Shaping a nanobody against a Chitinophaga eiseniae nucleotidyl transferase domain protein

The target sequence comes from a polymerase nucleotidyl transferase domain-containing protein of Chitinophaga eiseniae: MDLETIIQELKIVESNLVSIKPSIECYLFGSILTNPQLANDIDVLILYEDNRLLDIVKHEFNLLSTYYPIHLSCFTFSEQRELNFVKGQKALKIFSL

The starting binder is a nanobody, numbered sequentially along its chain: QVQLQESGGGLVQPGGSLRLSCIASGRTSSIFLIGWFRQVPGKERTFVSGILWGDGRPYYVNSVKGRFTISRDRAKNTVYLQMNSLKPEDTAVYYCAAFLRNGAGRYWGQGTQVTVSS

The target site has a hydrophobic patch of F29, F75, L83 and F85. It also offers the acidic E79 and E82, the polar Q89, and a strand running through C74. All structures here are modeled, so every effect on binding is a prediction, not a measurement. Each candidate is made from, and compared with, the best design so far, called the parent sequence.

Q: Are L to V at position 52 and F to L at position 99 tolerated without loss of predicted affinity?

A: No, predicted affinity drops sharply. In CDR2, the shorter V52 keeps target F85 and Q89 but misses F29. In CDR3, L99 keeps target F75 but misses L83. Binder Y59 also loses its hydrogen bond to the target's L83 backbone. Thinner coverage of the hydrophobic patch is a plausible cause.

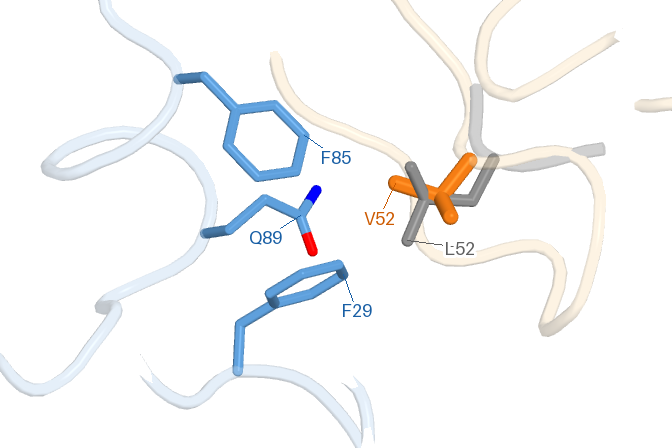
L to V at position 52, with the old side chain gray, the new one orange, and target F29, F85 and Q89 blue. Dashes in these pictures mark polar contacts in a single prediction; the text counts only contacts that most of the models share.

Q: If we change Y to K at position 59 and R to N at position 101, do we lose predicted affinity?

A: Yes, it falls steeply in the model, and no reliable complex emerges. In the parent sequence, Y59 bonds to the target's L83 backbone and rests against F85, G88 and Q89, while binder R101 only grazes target L72. Losing the ring may matter more, but neither change is isolated.

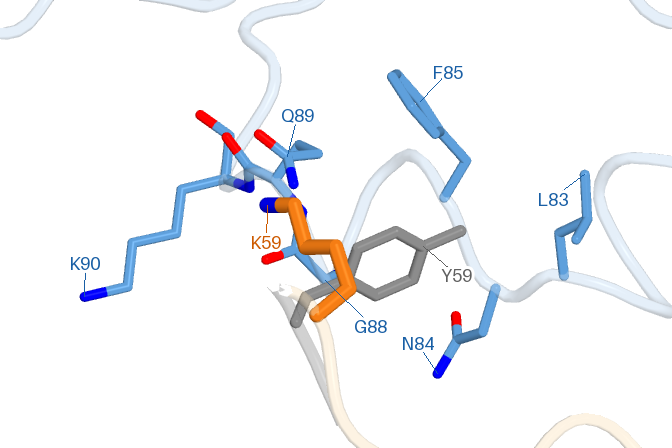
Y to K at position 59, overlaid on the parent pose near target L83, F85, G88 and Q89.

Q: Would you expect F to P at position 32 with F to D at position 99 to improve, impair or maintain binding?

A: They likely impair it severely, and the model cannot place the binder with confidence. F32 in CDR1 normally meets target F29, S73, F75 and F85, while binder F99 covers target F75 and L83. Proline restricts the backbone, and aspartate probably suits this oily surface poorly.

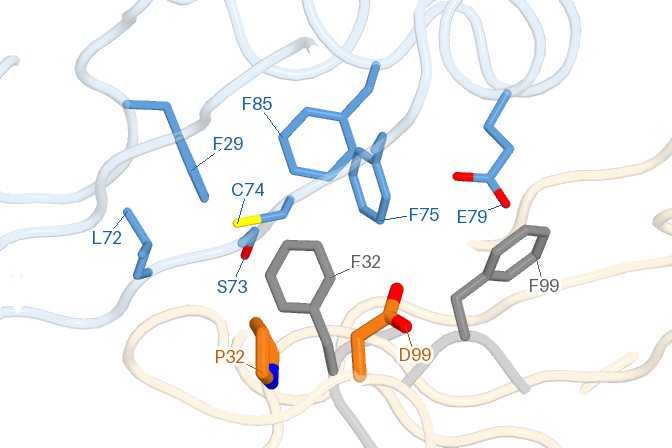
F to P at position 32 and F to D at position 99, with target F29, S73, F75 and F85.

Q: Does predicted affinity survive L to V at position 52 with Y to H at position 59?

A: Yes, it is predicted to be about unchanged, and the parent sequence stays. This time V52 reaches target F29, F85 and Q89, as leucine does. H59 gives up target F85 but keeps the L83 backbone bond and hydrogen bonds to Q89. Valine can therefore be accommodated, which casts suspicion on L99 in the first candidate.

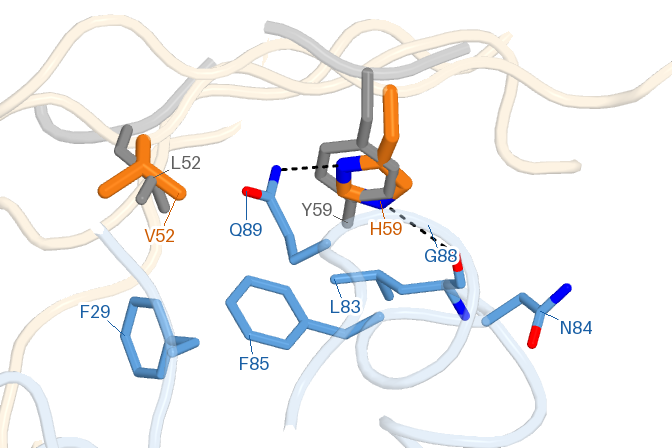
Y to H at position 59 and L to V at position 52, with target F29, L83, F85 and Q89.

Q: If we change F to L at position 32, do we lose predicted affinity?

A: No, modeled affinity is roughly kept, though the change is not adopted. L32 holds target S73 and F75 while releasing F29 and F85, and binder L33 shifts from target F85 to L83. A smaller hydrophobic side chain seems sufficient here.

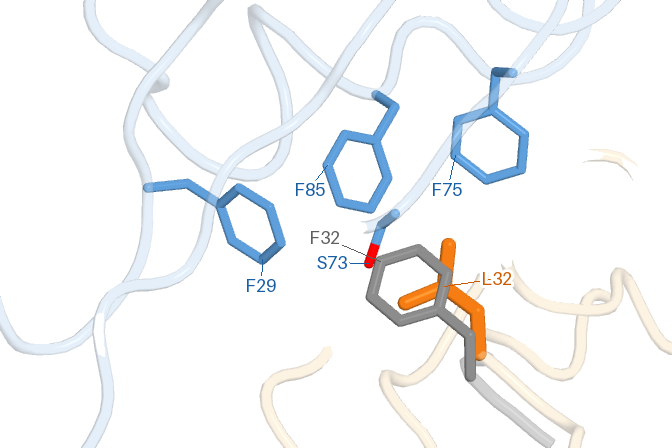
F to L at position 32, with target F29, S73, F75 and F85.

Q: Is N to T at position 102 expected to improve, impair or maintain binding?

A: It is predicted to improve binding, and T102 joins the parent sequence. Both residues hydrogen bond through their backbone to target K58. The gain appears next door, where binder R101 forms a backbone-to-backbone hydrogen bond with target C74. Branched threonine may steady CDR3 alongside that strand.

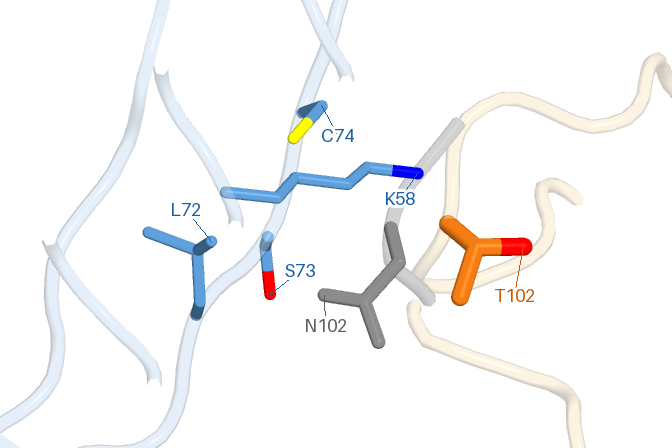
N to T at position 102, with target K58, L72, S73 and C74.

Q: Are G to D at position 54 and R to S at position 57 tolerated in the model?

A: No, much of the predicted affinity is lost, and the binding arrangement becomes uncertain. Binder G54 has no steady contact, but R57 lies against target G30 and Q89 and bonds to Q89 through its backbone. Serine may be too short, or the loop may need glycine's flexibility.

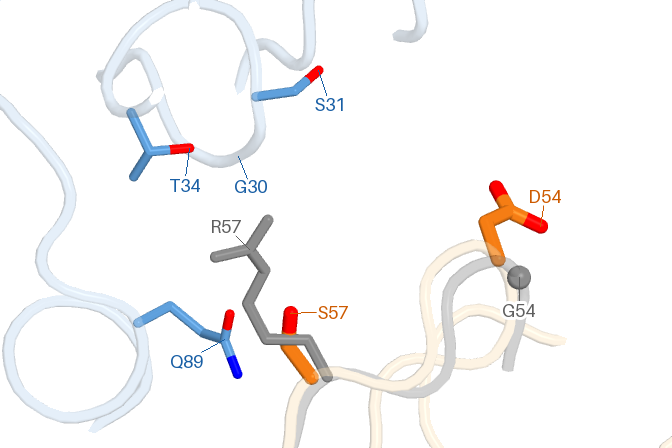
R to S at position 57 and G to D at position 54, overlaid on the parent pose near target G30 and Q89.

Q: If we change R to T at position 57 and R to F at position 101, do we lose predicted affinity?

A: Yes, computed affinity falls a long way, with no dependable structure. The arginines serve separate parts of the target, R57 at G30 and Q89, and R101 at S73 and C74. Disturbing either could account for the loss.

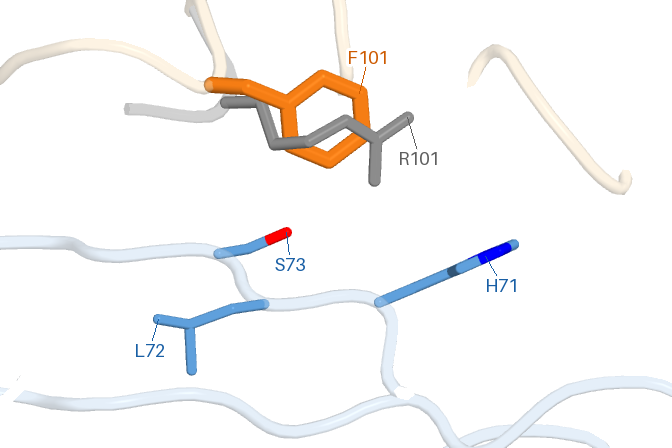
R to F at position 101, overlaid on the parent pose near target H71, L72 and S73.

Q: Should we expect R to L at position 57 with R to Y at position 106 to improve, impair or maintain binding?

A: Expect much weaker binding, as the model finds no convincing fit. Leucine replaces the arginine beside target G30 and Q89, and uncharged tyrosine cannot reproduce the salt bridges from binder R106 to target E79 and E82. Both may contribute.

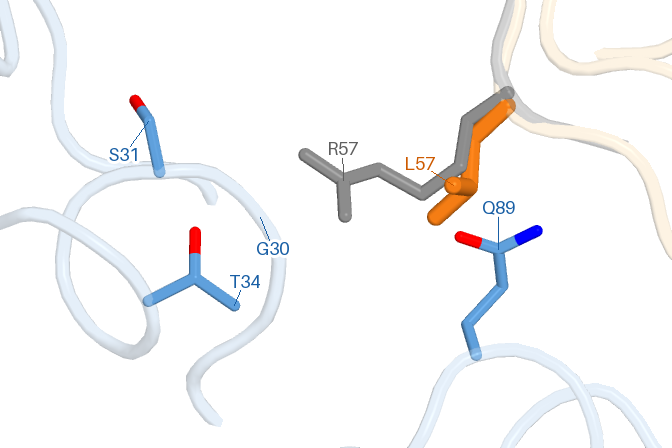
R to L at position 57, overlaid on the parent pose near target G30, T34 and Q89.

Q: Can the binder take L to N at position 100 and R to D at position 106 without losing predicted affinity?

A: No, the predicted loss is large and the pose unresolved. Binder L100 only brushes target C74, whereas R106 pairs with target E79 and E82. Aspartate would probably turn that attraction into repulsion, although it is not tested alone.

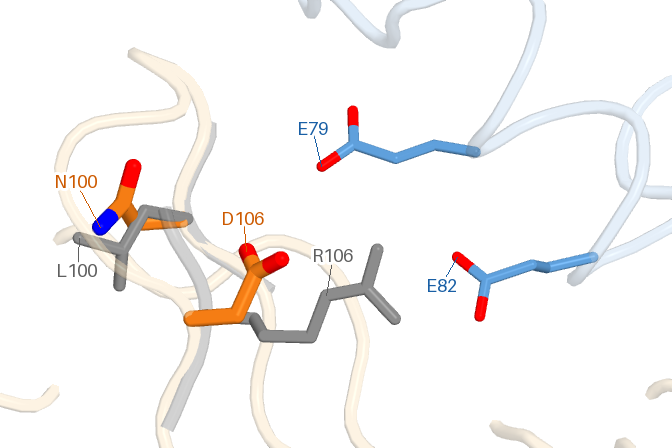
R to D at position 106 and L to N at position 100, overlaid on the parent pose near target E79 and E82.

Q: If we change L to Y at position 33, do we lose predicted affinity?

A: No, it stays about level in the model, and the parent sequence is retained. Leucine touches target F85, and tyrosine adds F75 and L83. However, binder F32 leaves target F29, and binder Y59 trades target F85 and the L83 bond for contact with N84. The gains and losses may cancel.

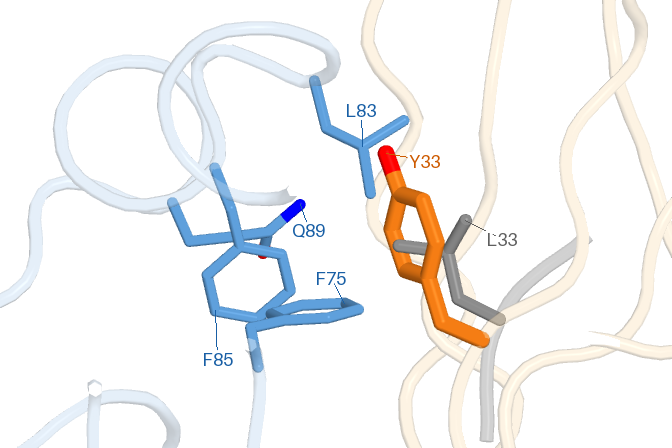
L to Y at position 33, with target F75, L83 and F85.

Q: Would you predict that R to Y at position 57 improves, impairs or maintains binding?

A: It is predicted to impair binding greatly, leaving no trustworthy complex. This single change shows that R57 itself matters in the model. Its slender, flexible, charged side chain may fit beside target G30 and Q89 in a way that the replacements cannot.

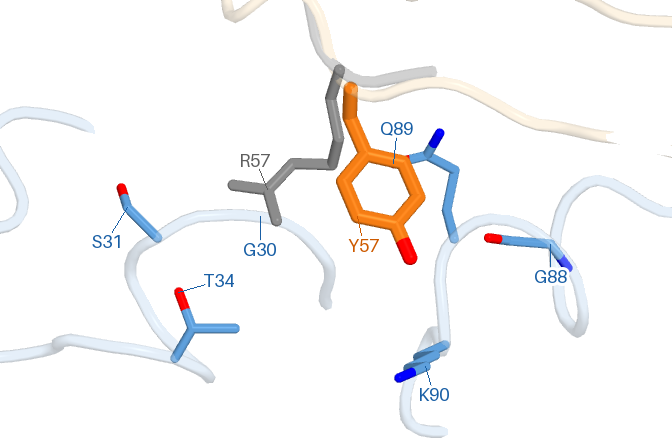
R to Y at position 57, overlaid on the parent pose near target G30, T34 and Q89.

Q: Is F to P at position 99 tolerated without loss of predicted affinity?

A: No, predicted affinity plunges, and the binder has no settled placement. Proline removes the aromatic ring that covers target F75 and L83, and it may also distort the base of CDR3.

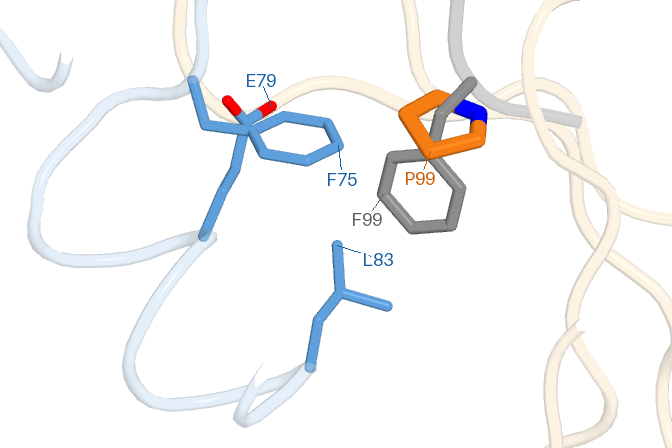
F to P at position 99, overlaid on the parent pose near target F75, E79 and L83.

Q: If we change L to I at position 52 and G to V at position 103, do we lose predicted affinity?

A: No, we gain it in the model, and both changes carry forward. I52 meets the same target F29, F85 and Q89, while V103 loses glycine's faint contact with target Y48 and C74. Binder L33 picks up target L83 and binder F37 picks up target E82, but R106 loses its salt bridge to target E79. These contacts do not clearly explain the gain.

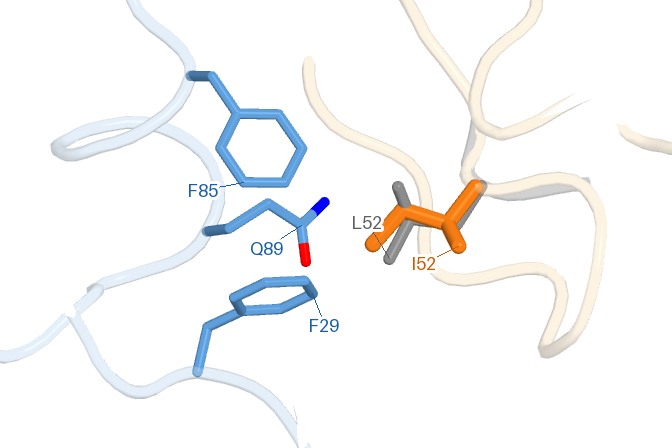
L to I at position 52, with target F29, F85 and Q89.

Q: Are L to V at position 33 and F to Y at position 99 expected to improve, impair or maintain binding?

A: They are expected to improve it, and both enter the parent sequence. V33 adds target F75 to L83 and F85. Y99 keeps target F75 and L83, reaches E79 and E82, and hydrogen bonds to E82. Binder A104 also gains a backbone bond to target Y48. Tyrosine plausibly suits this boundary between oily and acidic surface, but the credit cannot be divided.

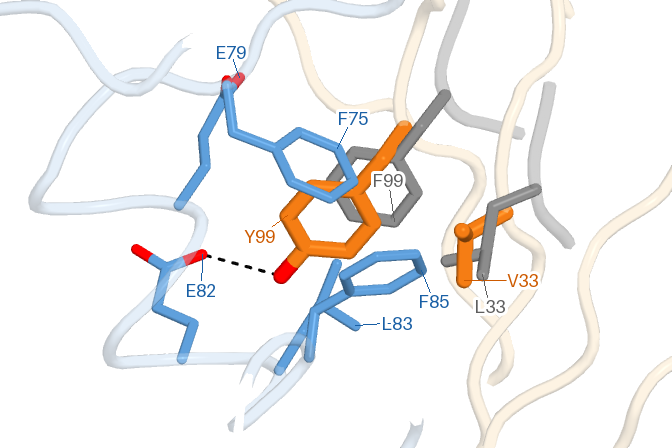
F to Y at position 99 and L to V at position 33, with target F75, E79, E82, L83 and F85.

Q: Are Y to R at position 99 and R to Y at position 101 tolerated in the model?

A: No, predicted affinity is far lower, with no credible pose. Arginine might complement target E79 and E82, but it sacrifices the ring over F75 and L83. Binder R101 by now lies along target H71 and S73 and bonds to the L72 and C74 backbones, so either replacement could be costly.

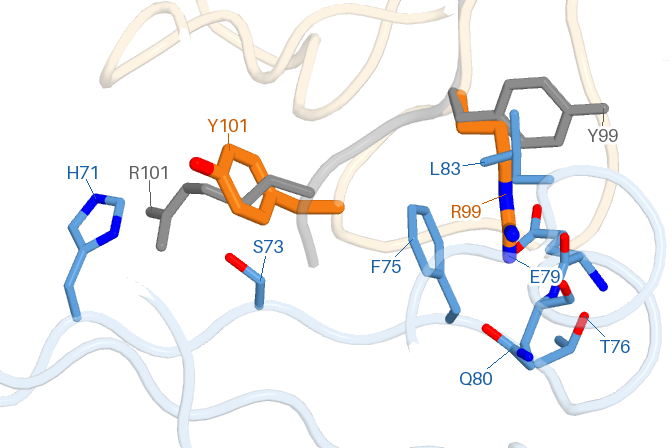
Y to R at position 99 and R to Y at position 101, overlaid on the parent pose near target H71, S73, F75 and E79.

Q: If we change I to L at position 52 and Y to F at position 99, do we lose predicted affinity?

A: Yes, predicted affinity falls, so neither reversal is kept. L52 touches the same target residues as isoleucine. F99 loses both packing and hydrogen bonding with target E82, and binder R57 loses its backbone bond to target Q89. This fits a useful role for the tyrosine hydroxyl without proving it.

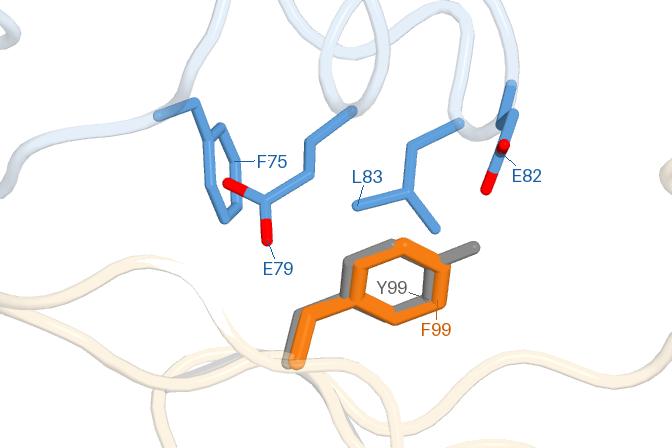
Y to F at position 99, with target F75, E79, E82 and L83.

The best design carries V33, I52, Y99, T102 and V103, and is predicted to bind far better than the start, with a confidently modeled interface: QVQLQESGGGLVQPGGSLRLSCIASGRTSSIFVIGWFRQVPGKERTFVSGIIWGDGRPYYVNSVKGRFTISRDRAKNTVYLQMNSLKPEDTAVYYCAAYLRTVAGRYWGQGTQVTVSS

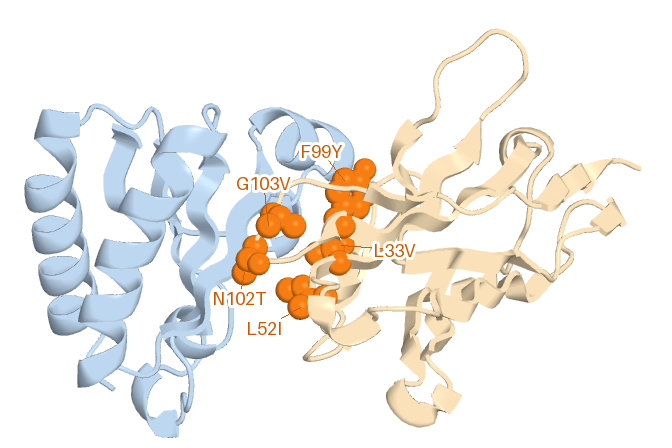
The final complex, with the target pale blue, the binder pale orange, and side chains that differ from the start as orange spheres.

The predictions favor a binder that covers target F29, F75, L83 and F85 with hydrophobic side chains at positions 32, 33, 52 and 99, supported by framework F37 and F47. The first three allow some variation in size. Position 99 appears to need an aromatic ring, and tyrosine there can also bond to target E82.

Around that patch, the predictions favor arginine at binder position 57 beside target Q89, a hydrogen-bonding ring at 59, and threonine at 102, with R101 lying along the target strand. Binder R106 supplies positive charge opposite target E79 and E82. The clearest things to avoid are tyrosine at 57 and proline at 99. Paired changes also argue, less directly, against other replacements of R57, charged residues at 59 or 99, and giving up R101 or R106.